A phenylalanine on a helix, flanked by other nonpolar side chains and close to an arginine, marked the site on the target, a DUF370 domain-containing protein from Acidaminococcus. All structures and binding outcomes described here were computed by a model, not measured.

Target sequence: MYLHVGNNYVVRCDEIIGIFDIRNKRTNIYRFFLKPRLGTDQVIDLTGDFPAASCVVTRDKIILSGISSRTLRKR

Starting minibinder, 71 residues: GPLVRWAKAFEKAKTADQRRTILELMVQYARDLGSPASEALADYVEELARNPGKIDPKRLRSVMERFEASQ

Here is the predicted structure of the unmutated complex.
């Protein structure tokens, strides 16, 4: 089973650790988990210049998506 | 819930980097919950993360199970 996370990118559902809203940049998930990893090879940024709404944390990678965490969780 | 799920992922993790990532996720998630109990849980996991090689995965899972049962 795969989850489509935008920009024709898919992630195996069994590799997903969590899906997090990152629009609120004051959260500890954003400030202390995601932000230090931005710009490293751990993060695959599917958003380009478009604002990121969510991150999908897998065993190996963190994918930034323009699709909201609420929408991704419903898929 | 998510803390127990992540403790199970910690037991199965294949690399030190995967284990470190899971512990950091647990800490930041617990701090975002914002209660005195969840802050204490975050402090516990931070202390364990100072020496990840000595973490007992079964004890970590048991702590997460007890925390989630109390919520």
């Amino acid at each position: 089973m795969y989850l489509h996370v935008g920009n024709n990118y898919v992630v195996r559902c069994d590799e997903i650790i969590g899906i997090f809203d990152i629009r609120n940049k004051r959260t500890n998930i954003y400030r202390f988990f995601l932000k230090p990893r931005l710009g490293t090879d751990q993060v695959i940024d599917l958003t380009g210049d478009f604002p990121a709404a969510s991150c999908v944390v897998t065993r190996d990678k963190i994918i930034l998506s323009g699709i909201s965490s609420r929408t991704l969780r419903k898929r | 819930g998510p803390l127990v799920r992540w403790a199970k992922a910690f037991e199965k993790a294949k690399t030190a980097d995967q284990r470190r990532t899971i512990l950091e996720l647990m800490v930041q998630y617990a701090r975002d919950l914002g209660s005195p109990a969840s802050e204490a849980l975050a402090d516990y996991v931070e202390e364990l993360a100072r020496n990840p090689g000595k973490i007992d995965p079964k004890r970590l899972r048991s702590v997460m199970e007890r925390f989630e049962a109390s919520q």

That phenylalanine, target F33, lay against T21 and L25 of the binder's second helix. On the same helix, Q18, E24 and D32 made polar contacts, while W6 reached the target from the first helix. Each round began from the best design so far, and its substitutions were carried forward only if the prediction improved.

Round 1 tried T21I+I22V+L25K+Y29I, and predicted affinity fell. Binder T21 and L25 had rested against target F33, with L25 also meeting F20, while the other two positions only grazed the target. The variant could not be placed reliably, but a charged lysine between two aromatic rings was a plausible liability.

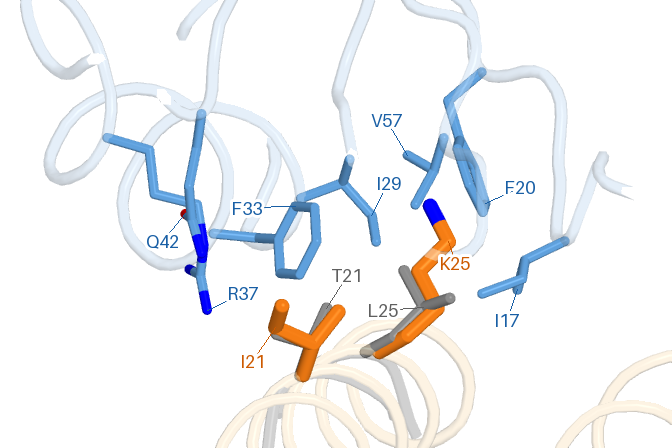
L25K and T21I overlaid on the earlier pose near target F20 and F33, with old side chains gray, new ones orange and target residues blue. These views use one predicted model apiece and draw its polar contacts as dashes; the discussion ignores those that don't recur across predictions.

With W6Q+K8E+T21N+L25V, round 2 was predicted to bind worse. Binder W6 had covered target I17 and F20 and hydrogen-bonded to the I17 backbone, whereas K8 had no lasting contact. No dependable pose emerged. Shrinking W6 and L25 while making position 21 more polar may have removed too much nonpolar contact.

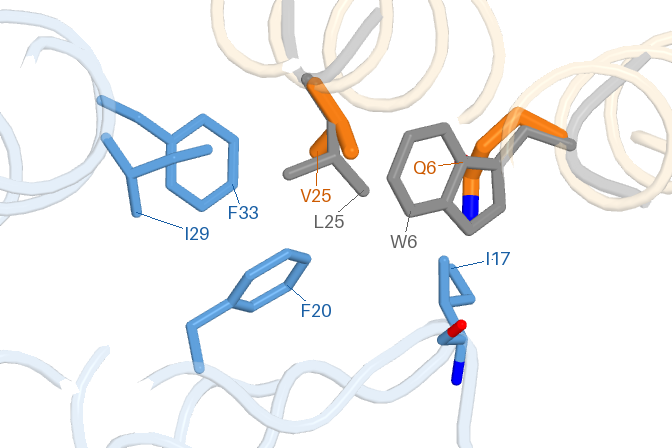
L25V and W6Q on the earlier pose, beside target I17, F20 and F33.

The predicted effect of D17A+Q18R+E24S+L25F in round 3 was negative. Binder Q18 had hydrogen-bonded to target D60, and binder E24 had formed a salt bridge with target R37. The new arrangement was uncertain, but a neutral serine could not preserve that charge pair.

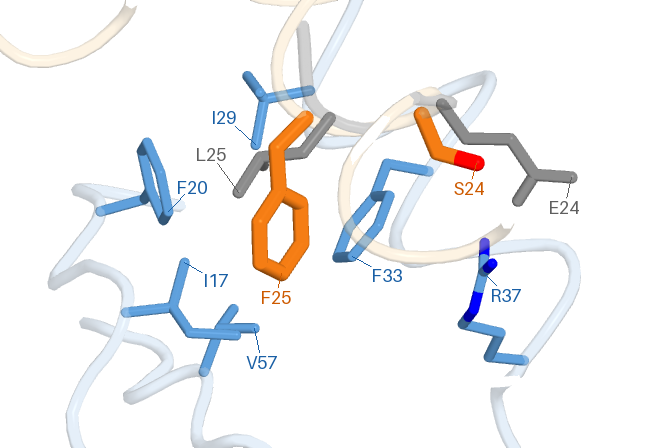
L25F and E24S on the earlier pose, with target F20, F33 and R37.

Round 4, Q18Y+D32Q, lowered predicted affinity. Binder D32 had nestled against target T27 and N28, hydrogen-bonding to the N28 side chain and the backbone of N28 and I29. A short carboxylate suits backbone NH groups, and the longer, neutral glutamine may have fitted less well. However, the binder's partner for target D60 also changed, and the resulting pose was unreliable.

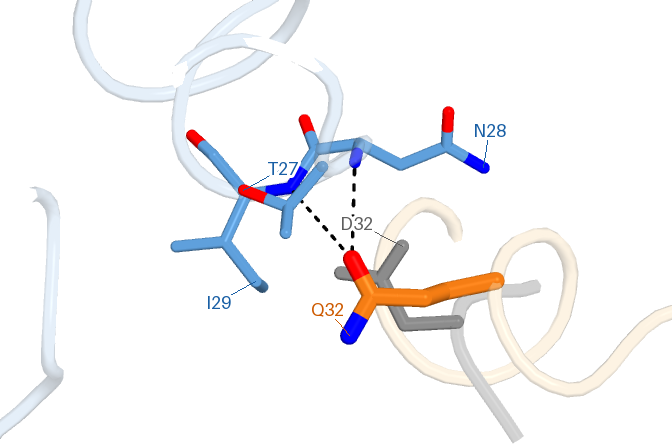
D32Q beside target T27, N28 and I29.

In round 5, D17P+Q18G+E24R+Y29F was predicted to bind worse. Reversing the charge at binder position 24 probably set it against target R37, its former salt-bridge partner. Proline and glycine could also have disturbed the second helix, though no trustworthy structure was available to show it.

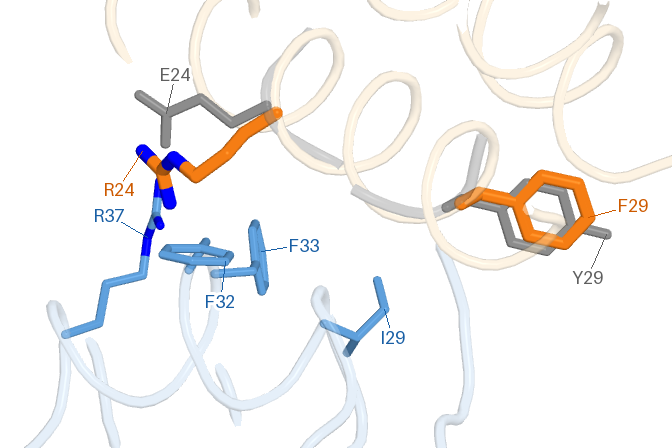
E24R and Y29F on the earlier pose, near target I29, F33 and R37.

Predicted affinity fell with R5K+Q18M+E24G+D32G in round 6. Binder R5 had only brushed target I17, but the other substitutions removed the groups that bonded to target D60, R37, N28 and I29. Losing polar anchors all along the helix may explain why the model could not settle on a placement.

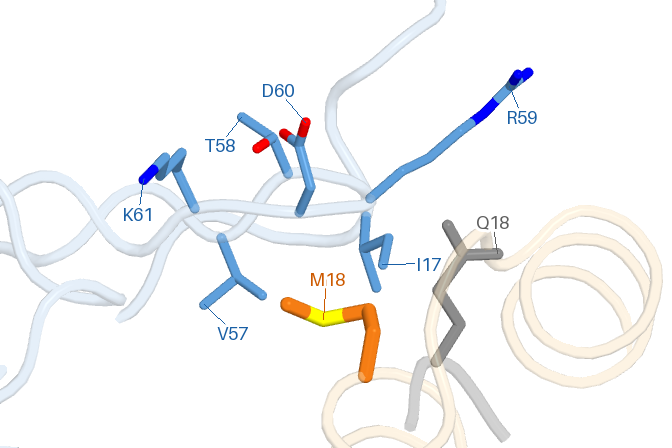
Q18M near target I17, R59 and D60.

Round 7 combined Q18D+L25F+R31L+D32T, with a negative predicted effect. The new contacts were unresolved. An aspartate at binder position 18 might have repelled target D60, phenylalanine might have crowded the space by target F20 and F33, and threonine was unlikely to reproduce the hydrogen bonds of binder D32.

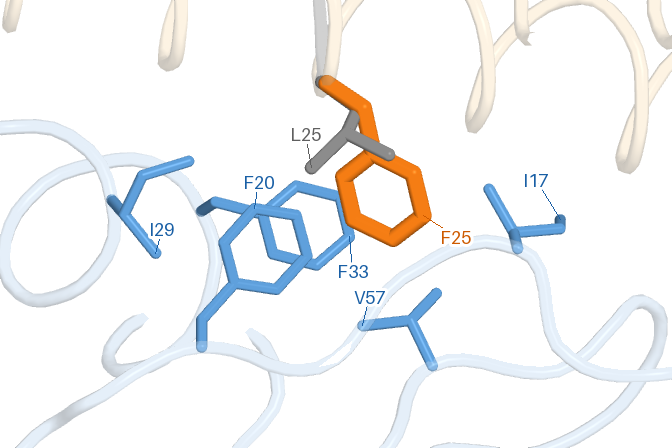
L25F on the earlier pose, among target F20, I29 and F33.

W6Q+T21N+L25V+E39Q, in round 8, was predicted to bind worse. Binder E39, on the third helix, had no stable contact with the target, and the variant had no clear pose. Its other substitutions repeated those of round 2, which cast suspicion on that trio, facing target I17, F20 and F33, without singling out a member.

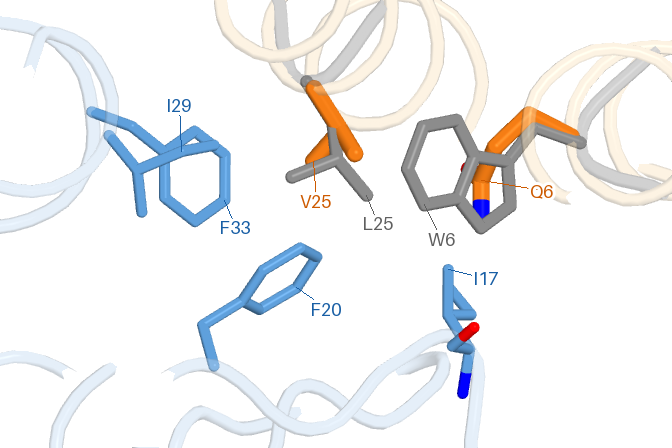
L25V and W6Q on the earlier pose, facing target I17, F20, I29 and F33.

Round 9 made E24K+Q28N+R31F+D32E, and predicted affinity dropped. Binder Q28 had lain across target N28, I29 and F32, a span that a shorter amide might not cover. Lysine at binder position 24 could not pair with target R37 either. Without a reliable pose, these costs remained inferences.

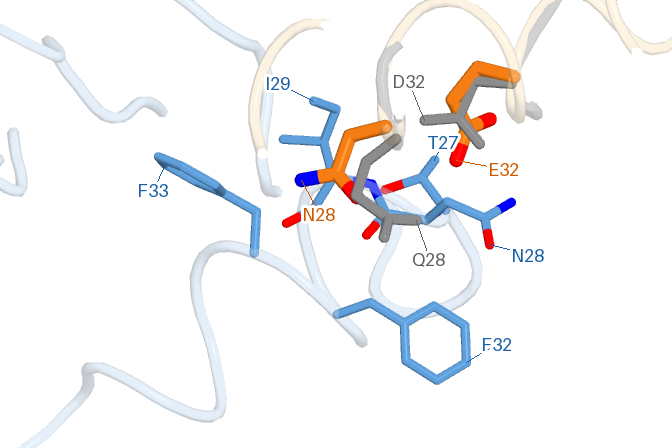
D32E and Q28N on the earlier pose, by target T27, N28, I29 and F32.

Round 10 made K14R+R66A, and predicted affinity rose, so both were carried forward. Binder K14, in a loop, had no lasting contact, and the arginine replacing it lay near the like-charged target R59. Binder position 66, on the fourth helix, made no steady contact before or after. The contacts did not explain this gain.

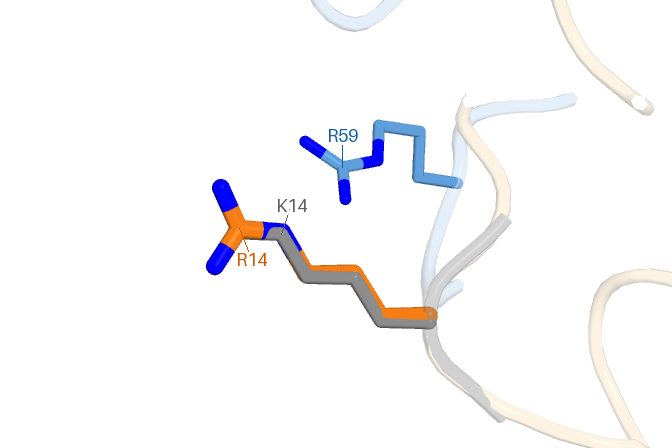
K14R beside target R59.

The predicted effect of R14A+D32Y in round 11 was strongly negative. Alanine removed the like charge near target R59, but tyrosine put a bulky ring where binder D32 had bonded to target N28 and I29. The latter seemed the likelier cause, although the variant's placement was uncertain.

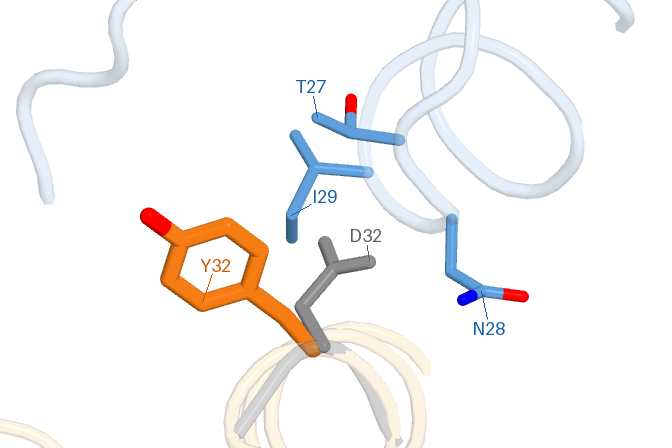
D32Y on the earlier pose, against target T27, N28 and I29.

In round 12, W6V+Q18Y+T21L+D32V was predicted to bind far worse. Valine side chains could not make the hydrogen bonds that binder W6 and D32 had formed with the target backbone, and the binder residues meeting target D60 and F33 both grew. No dependable structure emerged to separate these effects.

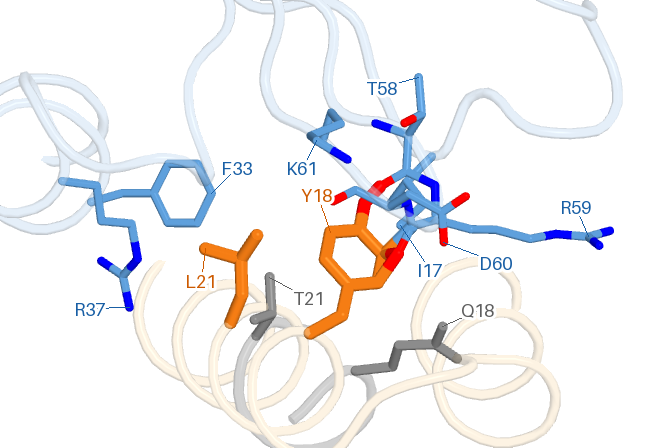
Q18Y and T21L near target F33, R59 and D60.

Predicted affinity fell sharply with T21Y+Q28T in round 13. The small binder T21 had fitted against target F33, where tyrosine may have been too large. At binder position 28, a short, branched threonine may have failed to reach target N28, I29 and F32. The pose was too uncertain to confirm either idea.

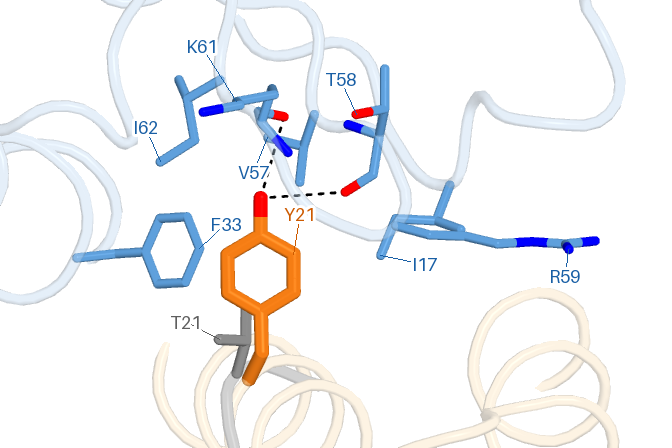
T21Y among target I17, F33, V57 and I62.

Round 14, R5L+L25F+Y29L+D32N, had a large negative predicted effect. Binder R5 and Y29 had made only glancing contacts, while L25 and D32 were closely engaged. Asparagine keeps aspartate's size but loses its charge and trades an acceptor for a donor, which might suit the target backbone less well. Crowding by phenylalanine was also possible, and the new interface was unresolved.

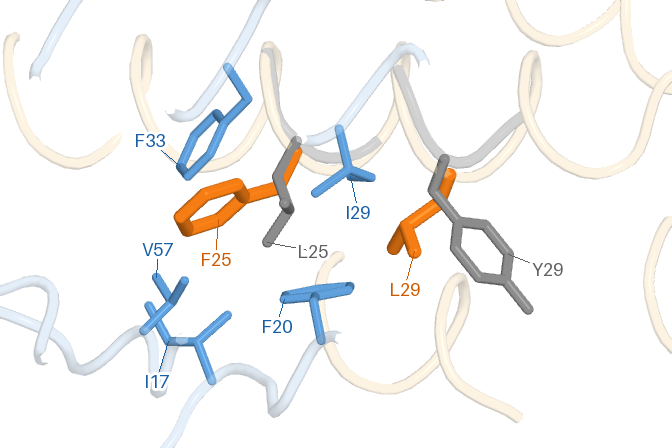
L25F and Y29L on the earlier pose, near target F20, I29 and F33.

With K12R+D32E in round 15, predicted affinity fell steeply. Both substitutions preserved charge, yet the binder could no longer be placed reliably. Since binder K12 had only skimmed target R59, the likelier reading was that one extra methylene at position 32 misaligned the hydrogen bonds to target N28 and I29.

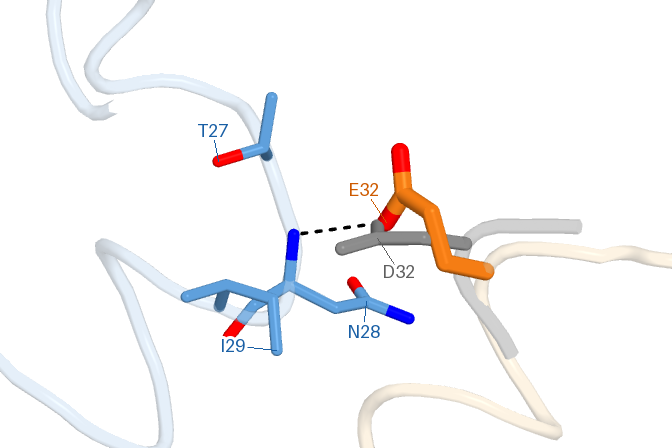
D32E next to target T27, N28 and I29.

With W6Q+R14E+D17E+E24D in round 16, predicted affinity rose steeply, and this became the best design so far. Binder Q6 still lay against target I17, though it lost the tryptophan's backbone hydrogen bond and its contact with target F20. Binder E14 had no steady partner but removed the like charge near target R59, and binder E17 lightly touched target Q42. The shorter D24 kept its contact with target F33 and its salt bridge to R37, and now also rested against that arginine.

Elsewhere, binder A9 met target I17, binder T21 hydrogen-bonded to target Q42, and binder Q28 reached target F33. Smaller side chains may have let the helices sit closer, but no single substitution could take the credit. W6Q had also appeared in rounds 2 and 8, a reminder that a losing combination does not rule out each of its members.

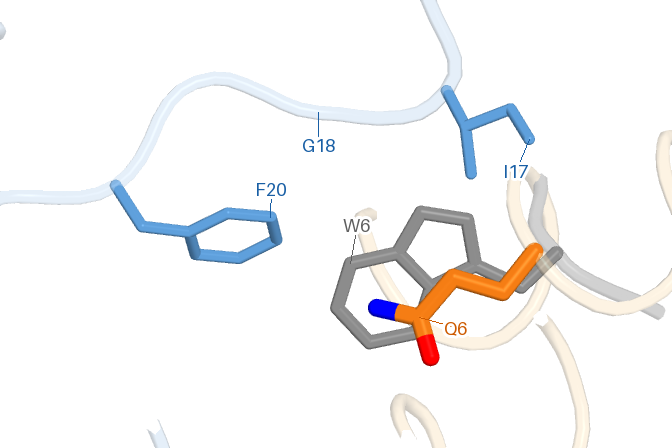
W6Q beside target I17, G18 and F20.

Round 17 tried R31F+D32I, which was predicted to bind far worse. Binder R31 had by then been leaning on target N28, next to the hydrogen bonds made by D32. Two hydrophobic side chains probably left this polar patch unsatisfied, though no reliable pose was obtained.

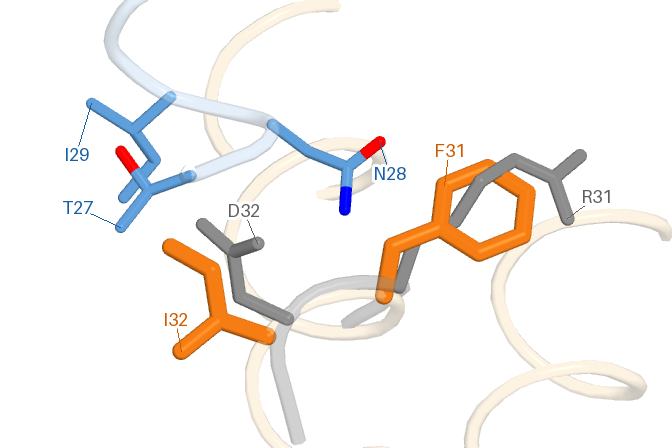
D32I and R31F on the earlier pose, by target T27, N28 and I29.

The predicted effect of V4A+D24E in round 18 was negative. Binder position 4 had no lasting contact in either form, while the longer E24 lost the salt bridge and only grazed target F33 and R37. A new salt bridge between binder E14 and target R59 did not compensate. This suggested that aspartate fitted better, although an indirect effect of V4A could not be excluded.

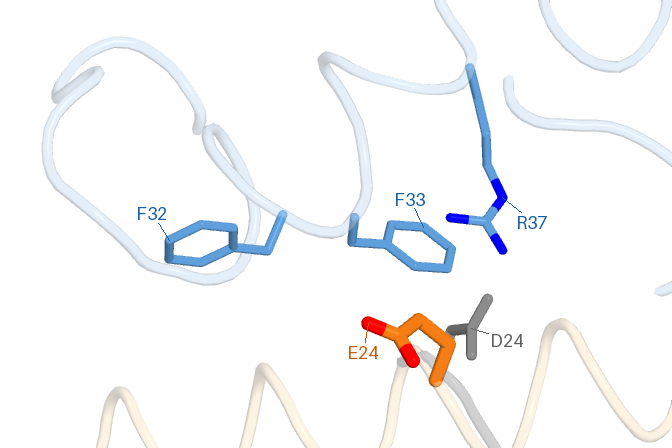
D24E near target F32, F33 and R37.

The best design overall came from round 16. It carried W6Q+K14E+D17E+E24D+R66A relative to the start, had a confidently modelled interface and was predicted to bind far better.

Final sequence: GPLVRQAKAFEKAETAEQRRTILDLMVQYARDLGSPASEALADYVEELARNPGKIDPKRLRSVMEAFEASQ

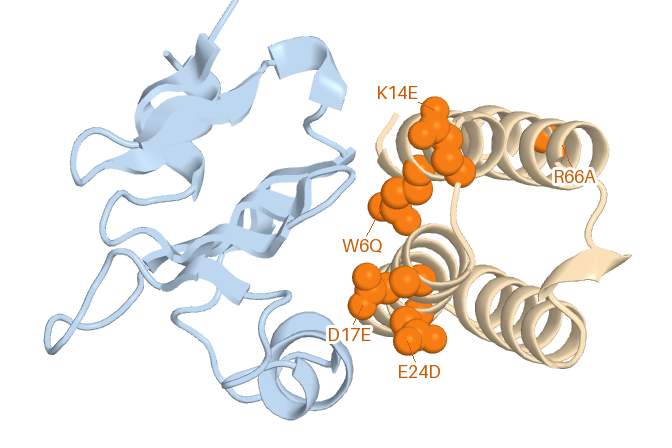
The final complex, with the target pale blue, the binder pale orange and side chains that differ from the start as orange spheres.

The predictions favored a binder whose second helix laid modestly sized side chains over the target's nonpolar patch: T21 on target F33, I22 on I17, L25 on F20 and F33, and Q28 across N28, I29, F32 and F33. Binder Y29 added contact with target F20, and R5, Q6 and A9 covered target I17 without needing a tryptophan. Polar anchors completed the fit: binder Q18 to target D60, T21 to Q42, a short acid at position 24 to R37, and D32, with R31 alongside, to N28 and I29.

The changes to avoid, all inferred from combined substitutions, were large side chains at binder position 21, shorter ones at 28, a neutral or positive residue at 24, and replacements for Q18 or L25. Above all, the predictions favored keeping aspartate at binder position 32, since every variant without it fared worse, even those with glutamate or asparagine.